On the target's surface, one edge of the site is marked by a tryptophan, a broad aromatic side chain among strands that carry plenty of lysine and arginine. Around it are greasy patches of valine, leucine, methionine and proline, with a few acids between them. The target is a DUF4412 domain-containing protein from a Nitrospirota bacterium, and our binder is a 66-residue minibinder. Every structure and every binding outcome here is computed; nothing has been measured.

The target sequence: MQQFWSVLAIVVMSWPSVSSAFTLEFSAEQTVRKGAQSMRGKIYFQPDRWRVEMASPDGPKVAIHRLDKAVTWLLLPNKTYVELPFRFDQITQVAPKLEGEVGRKRVGKEQVGGRPTEKYEVTVEVNGRKQIMYQWVAQDIQFAMKTASADGSWESAYAYVNLGKQPAYLFEIPAGYTKVPMQR

The starting binder, our first reference: SYRRYLDILSRIDESKFDDLQKEVYKALKVVYEWNLLNFQVANGGADADDFSDDAIDDALEALLLG

Backbone model:
Amino acid sequence: MQQFWSVLAIVVMSWPSVSSAFTLEFSAEQTVRKGAQSMRGKIYFQPDRWRVEMASPDGPKVAIHRLDKAVTWLLLPNKTYVELPFRFDQITQVAPKLEGEVGRKRVGKEQVGGRPTEKYEVTVEVNGRKQIMYQWVAQDIQFAMKTASADGSWESAYAYVNLGKQPAYLFEIPAGYTKVPMQR
Amino acid sequence: SYRRYLDILSRIDESKFDDLQKEVYKALKVVYEWNLLNFQVANGGADADDFSDDAIDDALEALLLG
């Protein structure tokens, strides 16, 4: 059941170059949780490319996604990397609007990730069913610092948000790295 | 799907991987888990996944050379 629709929605959401208003560049730390599962990463974002440095028990894992080249690069120890076809079309949702949103009301103010935010109770409709979520928006930068379920079962939050140009070298294979062949 | 990926990986004896394969395996696991978790959160906490069979095959090819 999975949902050719889900795949299509994600692909559409991962095409930020559809409008010139989507020239967003930023870096941030993101923590994402569902139930007991939690992950933390550092995001560097440009249109059509982004870098994620994901925390893991034996050190960070670095992925460089190049939608413009249709590849993902995984950086490995000893100055090597693996090149994969681009399949990781889920990108960071940072707009102050949620997919399927039918309305919102401001319910408070709160510090998130070191920034003052306005907290919204957001009504979202999916397949004819309405549900309540919360979004915390840093209004001065129009950035969704946190999104969470009403029942506390999941959330995504950002810290150290830095809007602005990201150095191009972050999205390139570093000097001296050698591509690992995927086949002998 | 992500469940298929985890099932296949659970049947592979990691102790037989060389050092490079171990590093590829760890990196693949983390990047797939990161994308799955973000997808599920973006879809209201659903348990669904967004990985096509092609995405799973690409990961296995990178790890096992076919």

That tryptophan is the target's Trp154. In the starting model, the backbone of binder Gly44 hydrogen-bonds to it, and binder Val41 rests against it. Most of the interface comes from the binder's helix 2, where Trp34 and Leu37 cover the strands and Lys26 forms a salt bridge with target Asp58. Helix 3 adds a second, lighter edge. Each mutant changes the current reference, and only a mutant predicted to bind better replaces it.

## W34N + F51T

As long as W34N + F51T is included, the binder is predicted to underperform the reference by a wide margin. In the reference, Trp34, on helix 2, covers target Gln30, Val32, Met39, Arg40, Gly41, Ile43, Val52 and Met54. Phe51, in the loop before helix 3, touches target Phe88. With both mutations the model no longer settles on a trustworthy pose, so there are no new contacts to read. A likely reason is that asparagine is too small and polar to replace a large aromatic on this greasy surface, though the pair doesn't separate the two mutations. The reference stays.

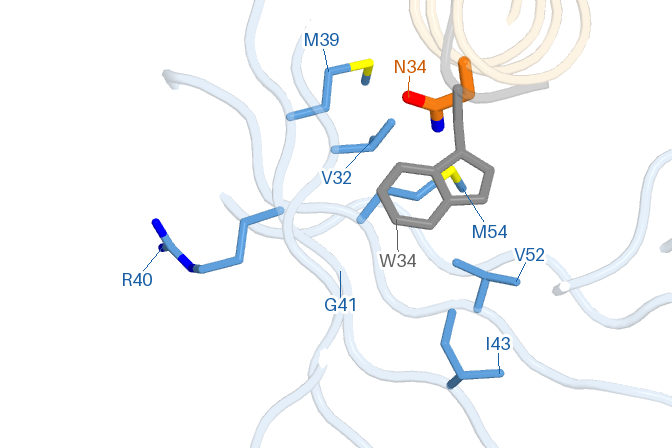
W34N, with the old tryptophan in gray, the new asparagine in orange and target residues including Val32, Met39, Val52 and Met54 in blue, laid onto the earlier pose. Each close-up shows one of several predicted models, with close polar atoms joined by dashes; some don't hold up in repeat predictions, and the text doesn't count them.

## G44P + A59Y

Binding verdict, G44P + A59Y in the binder: greatly improved, by prediction. Position 44 is in the loop after helix 2, where glycine offers only its backbone hydrogen bond to target Trp154. Proline instead lies against target Met133 and Trp154. Position 59 is on helix 3, where alanine has no steady contact; tyrosine reaches target Val82, Leu84 and Met182. The pose shifts too: binder Ala27 gains target Leu74 and Ala55 gains Pro85, while Asp47 loses its salt bridge with Lys34. The added nonpolar and aromatic surface probably helps, but we can't divide the credit. This mutant becomes the reference, and both mutations carry forward.

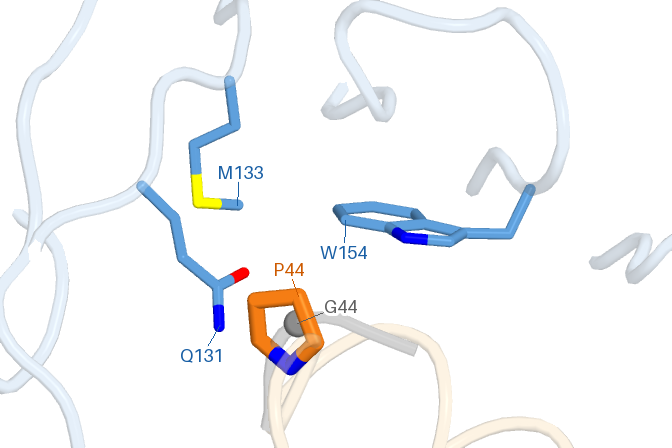
G44P beside target residues Gln131, Met133 and Trp154.

## F39V + A55Y

F39V + A55Y: binding is predicted to deteriorate sharply versus the reference. Phe39, near the end of helix 2, has no steady contact in the new reference, and valine there picks up target Gln90. On helix 3, Ala55 sits against target Pro85; tyrosine keeps that and adds Arg87. So the contact list grows while the prediction collapses, and the contacts don't tell us why. Keep position 39 in mind. The reference stays.

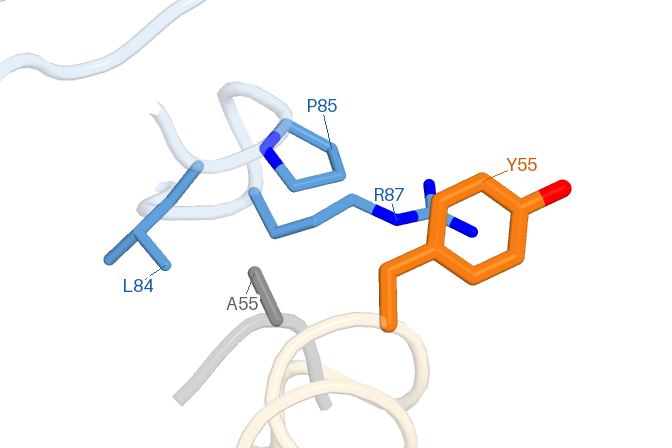
A55Y beside target residues Leu84, Pro85 and Arg87.

## F39H + D50S

As long as F39H + D50S is included, the binder is expected to track the reference closely. Neither Phe39 on helix 2 nor Asp50 in the following loop has a steady target contact, and neither replacement gains one. With nothing gained or lost at the interface, a flat result is reasonable. It also shows that position 39 can give up its phenylalanine, at least for histidine. The reference stays.

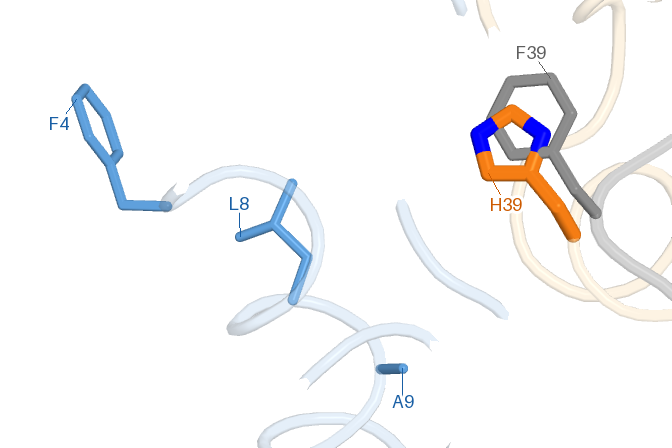
F39H, with target residues Phe4, Leu8 and Ala9 drawn nearby.

## L37V + F39V

Binding verdict, L37V + F39V in the binder: much worsened, in the model. Leu37 is on the helix 2 face that meets the strands, against target Val32, Lys34 and Met39. Valine keeps Val32 and Lys34, loses Met39, and picks up Arg33, Trp154 and Glu155. Val39 now reaches target Asp89. The pose shifts, and the contacts of Ala27 with Leu74 and Ala55 with Pro85 disappear. Valine is smaller than leucine, which may cost some of the fit at 37, but F39V has now appeared in two poor mutants and could be just as responsible. The reference stays.

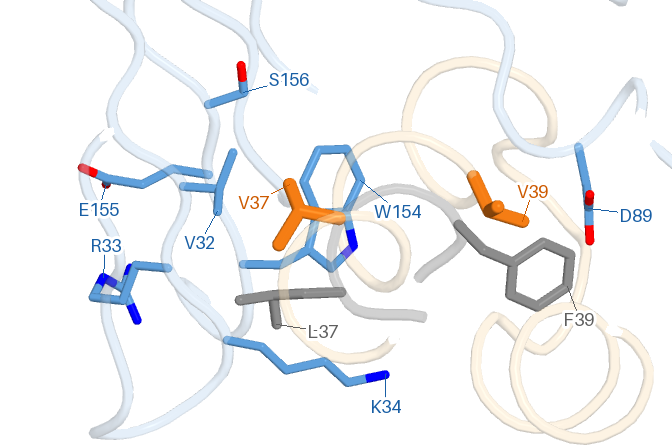
L37V and F39V beside target residues including Val32, Lys34, Asp89 and Trp154.

## V31M + F51Y

V31M + F51Y: binding is predicted to hold steady versus the reference. Val31, on helix 2, sits against target Met54 and Leu74, and methionine touches the same two residues. In the loop, Phe51 has no steady contact in this reference, and tyrosine makes only a glancing one with target Arg87. One nonpolar side chain replacing another on a nonpolar patch is probably why little changes. The reference stays.

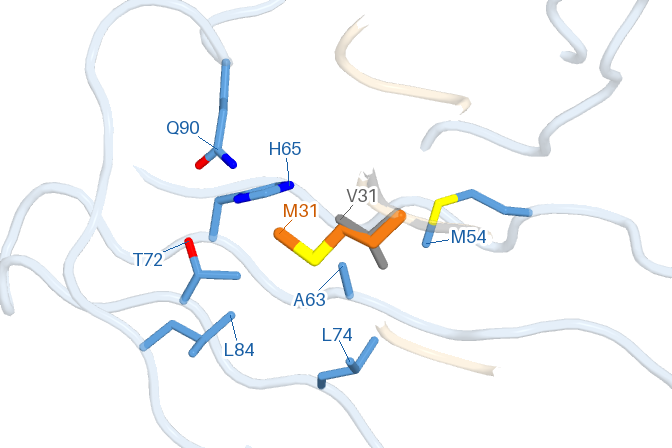
V31M beside target residues including Met54, Leu74 and Leu84.

## K26R + L37S

As long as K26R + L37S is included, the binder is predicted to fall far short of the reference. Lys26, on helix 2, forms the salt bridge with target Asp58, and Leu37 holds its place against Val32, Lys34 and Met39. With both mutations, the model can't place the binder reliably. Arginine keeps the positive charge, so the likelier culprit is serine, small and polar where leucine was greasy. That remains an inference, since K26R is never tried without it. The reference stays.

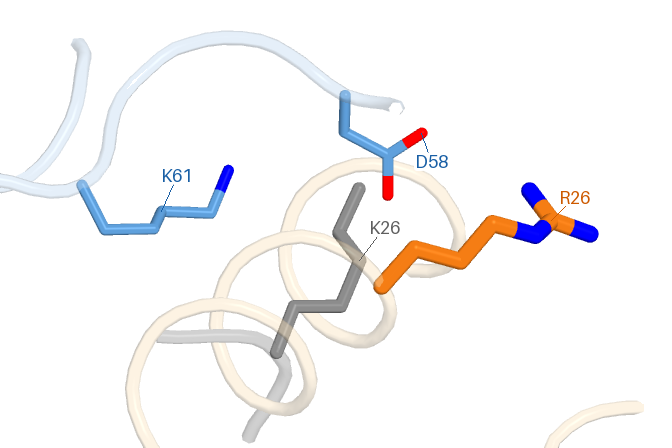
K26R beside target residues Asp58 and Lys61, laid onto the earlier pose.

## L37E + D50T

Binding verdict, L37E + D50T in the binder: severely worsened, according to the prediction. Target Lys34 is next to position 37, so a glutamate might look attractive there. Yet the model again loses any dependable pose. Asp50, in the loop, has no steady contact to lose, and its change to serine was tolerated earlier, so suspicion falls on position 37. The probable problem is a charge where the interface has a nonpolar side chain. The reference stays.

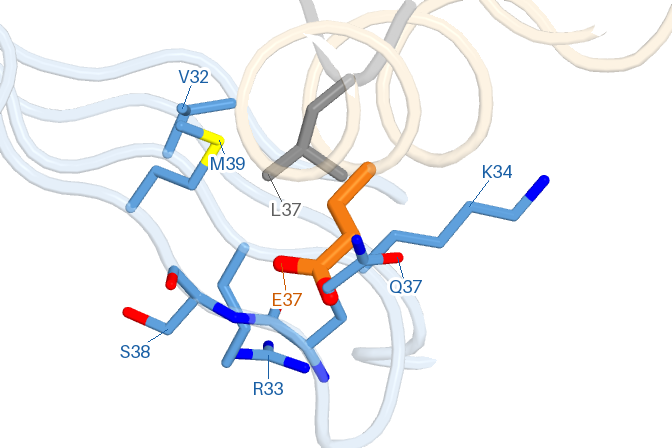
L37E beside target residues including Val32, Lys34 and Met39, laid onto the earlier pose.

## L37K + F51V

L37K + F51V: binding is predicted to deteriorate heavily versus the reference. The binder lands in a different pose, where Lys37 only grazes target Gln142 and its contacts with Val32, Lys34 and Met39 are gone. Val51, like Phe51 before it, has no steady contact. Lysine brings a positive charge to a neighborhood that already holds target Lys34, so repulsion may add to the loss of greasy contact. The reference stays.

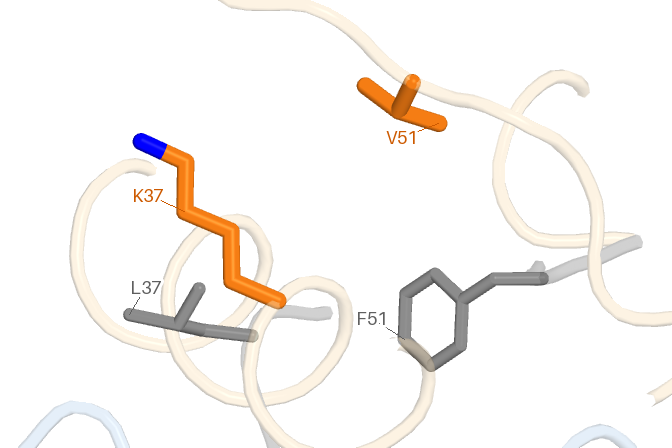
L37K and F51V, with the old binder laid onto the new pose and no target residue close enough to be drawn.

## V31F + W34Q

As long as V31F + W34Q is included, the binder is predicted to underperform the reference badly. Both positions are on helix 2, and both lose everything: Phe31 no longer meets Met54 or Leu74, and Gln34 keeps none of tryptophan's broad set of contacts. The pose is a different one. As with asparagine, a polar amide is probably a poor stand-in for tryptophan at 34, though V31F may share the blame. The reference stays.

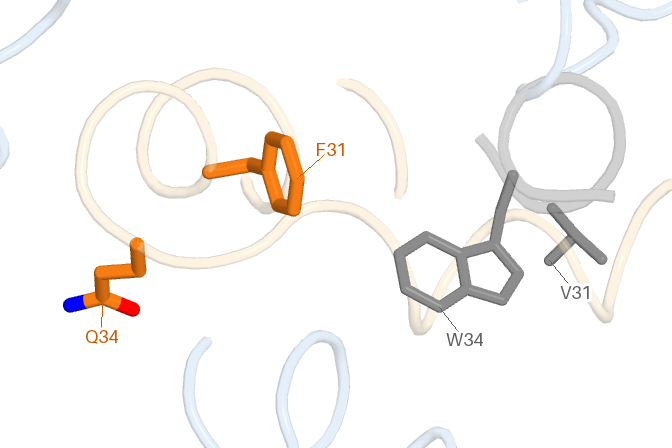
W34Q and V31F, with the old binder laid onto the new pose and no target residue close enough to be drawn.

## V30F + Q40M

Binding verdict, V30F + Q40M in the binder: steady, as predicted. Val30, on helix 2, touches target Met54 and Lys61; phenylalanine keeps both and adds Met39 and Ser56. Farther along the helix, Gln40 sits against target Lys34, while Met40 hardly meets it. Elsewhere, binder Leu28 gains target Leu84, but binder Lys26 now lies near Lys61, a like charge. Gains and losses may simply offset. The reference stays.

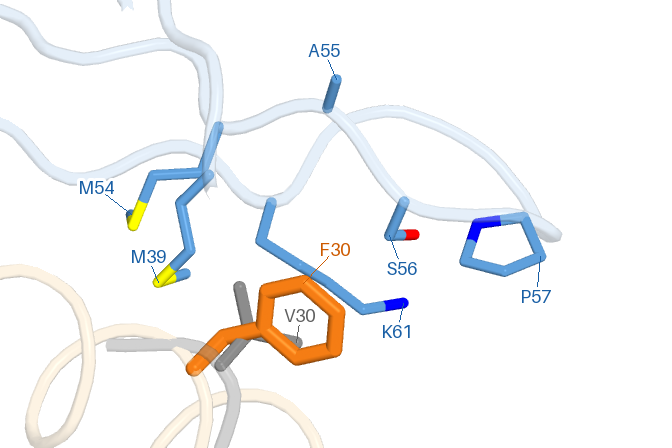
V30F beside target residues including Met39, Met54, Ser56 and Lys61.

## L37I + A42Y

L37I + A42Y: binding is predicted to stay level with the reference. Ile37 keeps leucine's contacts with Val32, Lys34 and Met39 and adds Arg33 and Gln37. At the end of helix 2, Ala42 has no steady contact, whereas Tyr42 reaches target Gln93, Thr147 and Ser156, with a hydrogen bond to Ser156. All that new contact brings no predicted gain, and the contacts don't say why. Isoleucine matches leucine in size and greasiness, which probably explains why 37 accepts it. The reference stays.

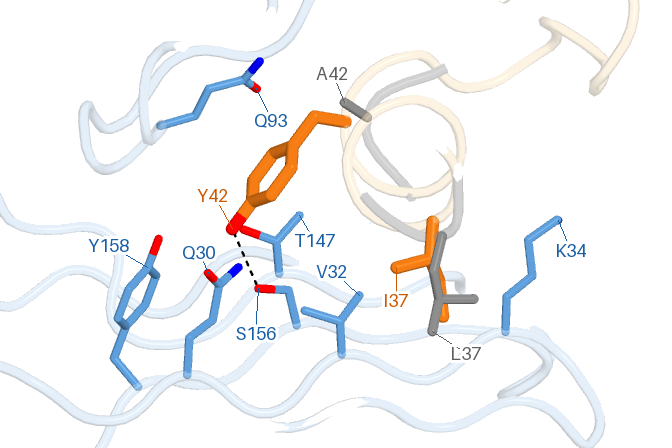
L37I and A42Y beside target residues including Val32, Lys34, Gln93 and Ser156.

## E23K + A42M

As long as E23K + A42M is included, the binder is expected to perform about as well as the reference. Position 23, early in helix 2, sits against target Pro77 with either side chain. Met42 gains target Gln93, where alanine had nothing steady. Reversing the charge at 23 appears to matter little here, perhaps because the contact with proline survives. The reference stays.

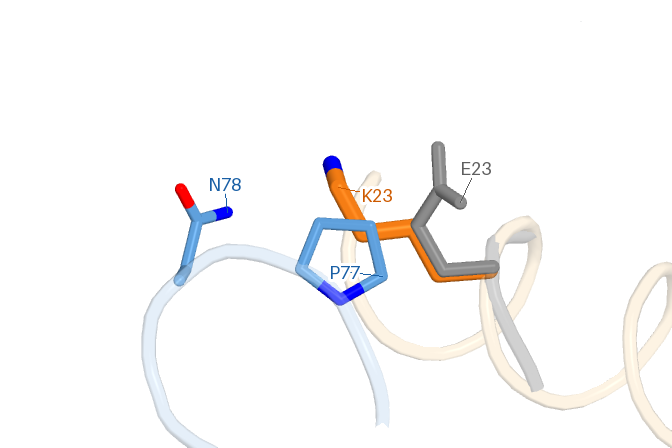
E23K beside target residues Pro77 and Asn78.

## E33Y + P44L

Binding verdict, E33Y + P44L in the binder: far worse, by prediction. Glu33, on helix 2, rests against target Met39, a contact tyrosine nearly loses. In the loop, Leu44 keeps Met133 and Trp154, adds Val124, and regains a backbone hydrogen bond to Trp154. Position 44 therefore looks well served on paper. But the pose shifts, and Ala27 and Val31 both lose Leu74 while Ala55 loses Pro85. Those losses may outweigh the gains; which mutation causes them is unresolved. The reference stays.

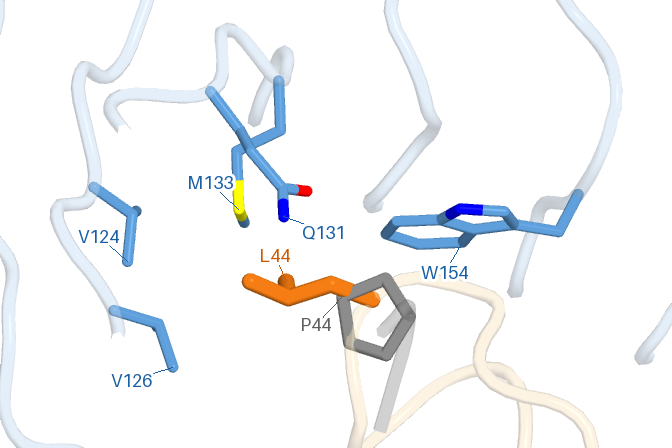
P44L beside target residues including Val124, Met133 and Trp154.

## N38Q + L63Y

N38Q + L63Y: binding is predicted to improve over the reference. Position 38, on helix 2, hydrogen-bonds to target Gln30 with either amide side chain. On helix 3, Leu63 has no steady contact, while Tyr63 settles against target Val180. Nearby, the side chain of Tyr59 gains a hydrogen bond to the backbone of Val180, and Leu20 adds Thr80. The new aromatic contact is a plausible source of the gain, but the pair isn't separated. This mutant becomes the reference, with both mutations kept.

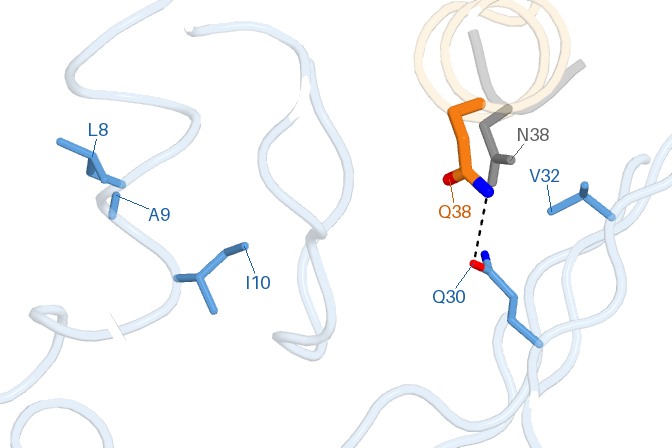
N38Q beside target residues including Gln30 and Val32.

## Where we end up

The overall best is this mutant, carrying G44P, A59Y, N38Q and L63Y, and it is predicted to bind far better than the starting design.

The final binder: SYRRYLDILSRIDESKFDDLQKEVYKALKVVYEWNLLQFQVANPGADADDFSDDAIDDYLEAYLLG

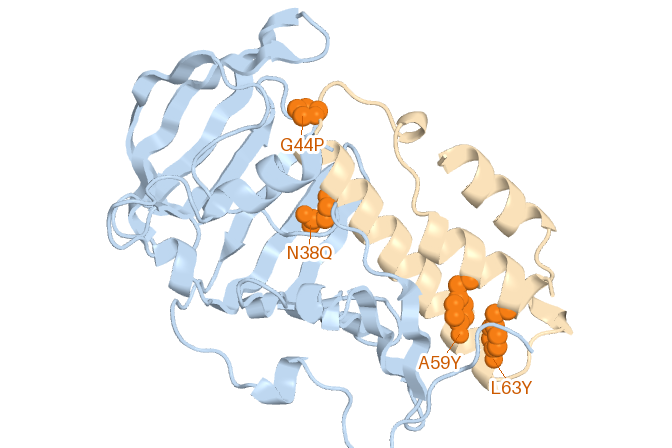
The whole final complex, with the target in pale blue, the binder in pale orange and the side chains that differ from the start as orange spheres.

## What this target wants

The predictions favor a greasy helix 2 laid across the strands. Position 34 wants its large aromatic: asparagine and glutamine both accompany large predicted losses, though each came with a second mutation. Position 37 wants leucine or isoleucine. Serine, glutamate and lysine all go with large losses, so avoid polarity or charge there, even with target Lys34 close by. Valine is doubtful at 37 because it was tried only with F39V, and valine at 39 is itself suspect.

Around that core, nonpolar side chains suit 30 and 31, where V30F and V31M are tolerated in their pairs. Lysine at 26 pairs its charge with target Asp58, and an amide at 38 keeps the hydrogen bond to Gln30. At the edges, the predictions favor proline at 44, against Met133 and Trp154, and tyrosines at 59 and 63 on helix 3, near Val180, though these arrived in pairs and their separate shares are unknown.

One caution to take home: more contacts don't guarantee a better prediction. A55Y and P44L both add contacts within mutants that fare far worse, and A42Y adds several without a predicted gain. What the predictions favor is filling the gaps at the edges while leaving the Trp34 and Leu37 core greasy and intact.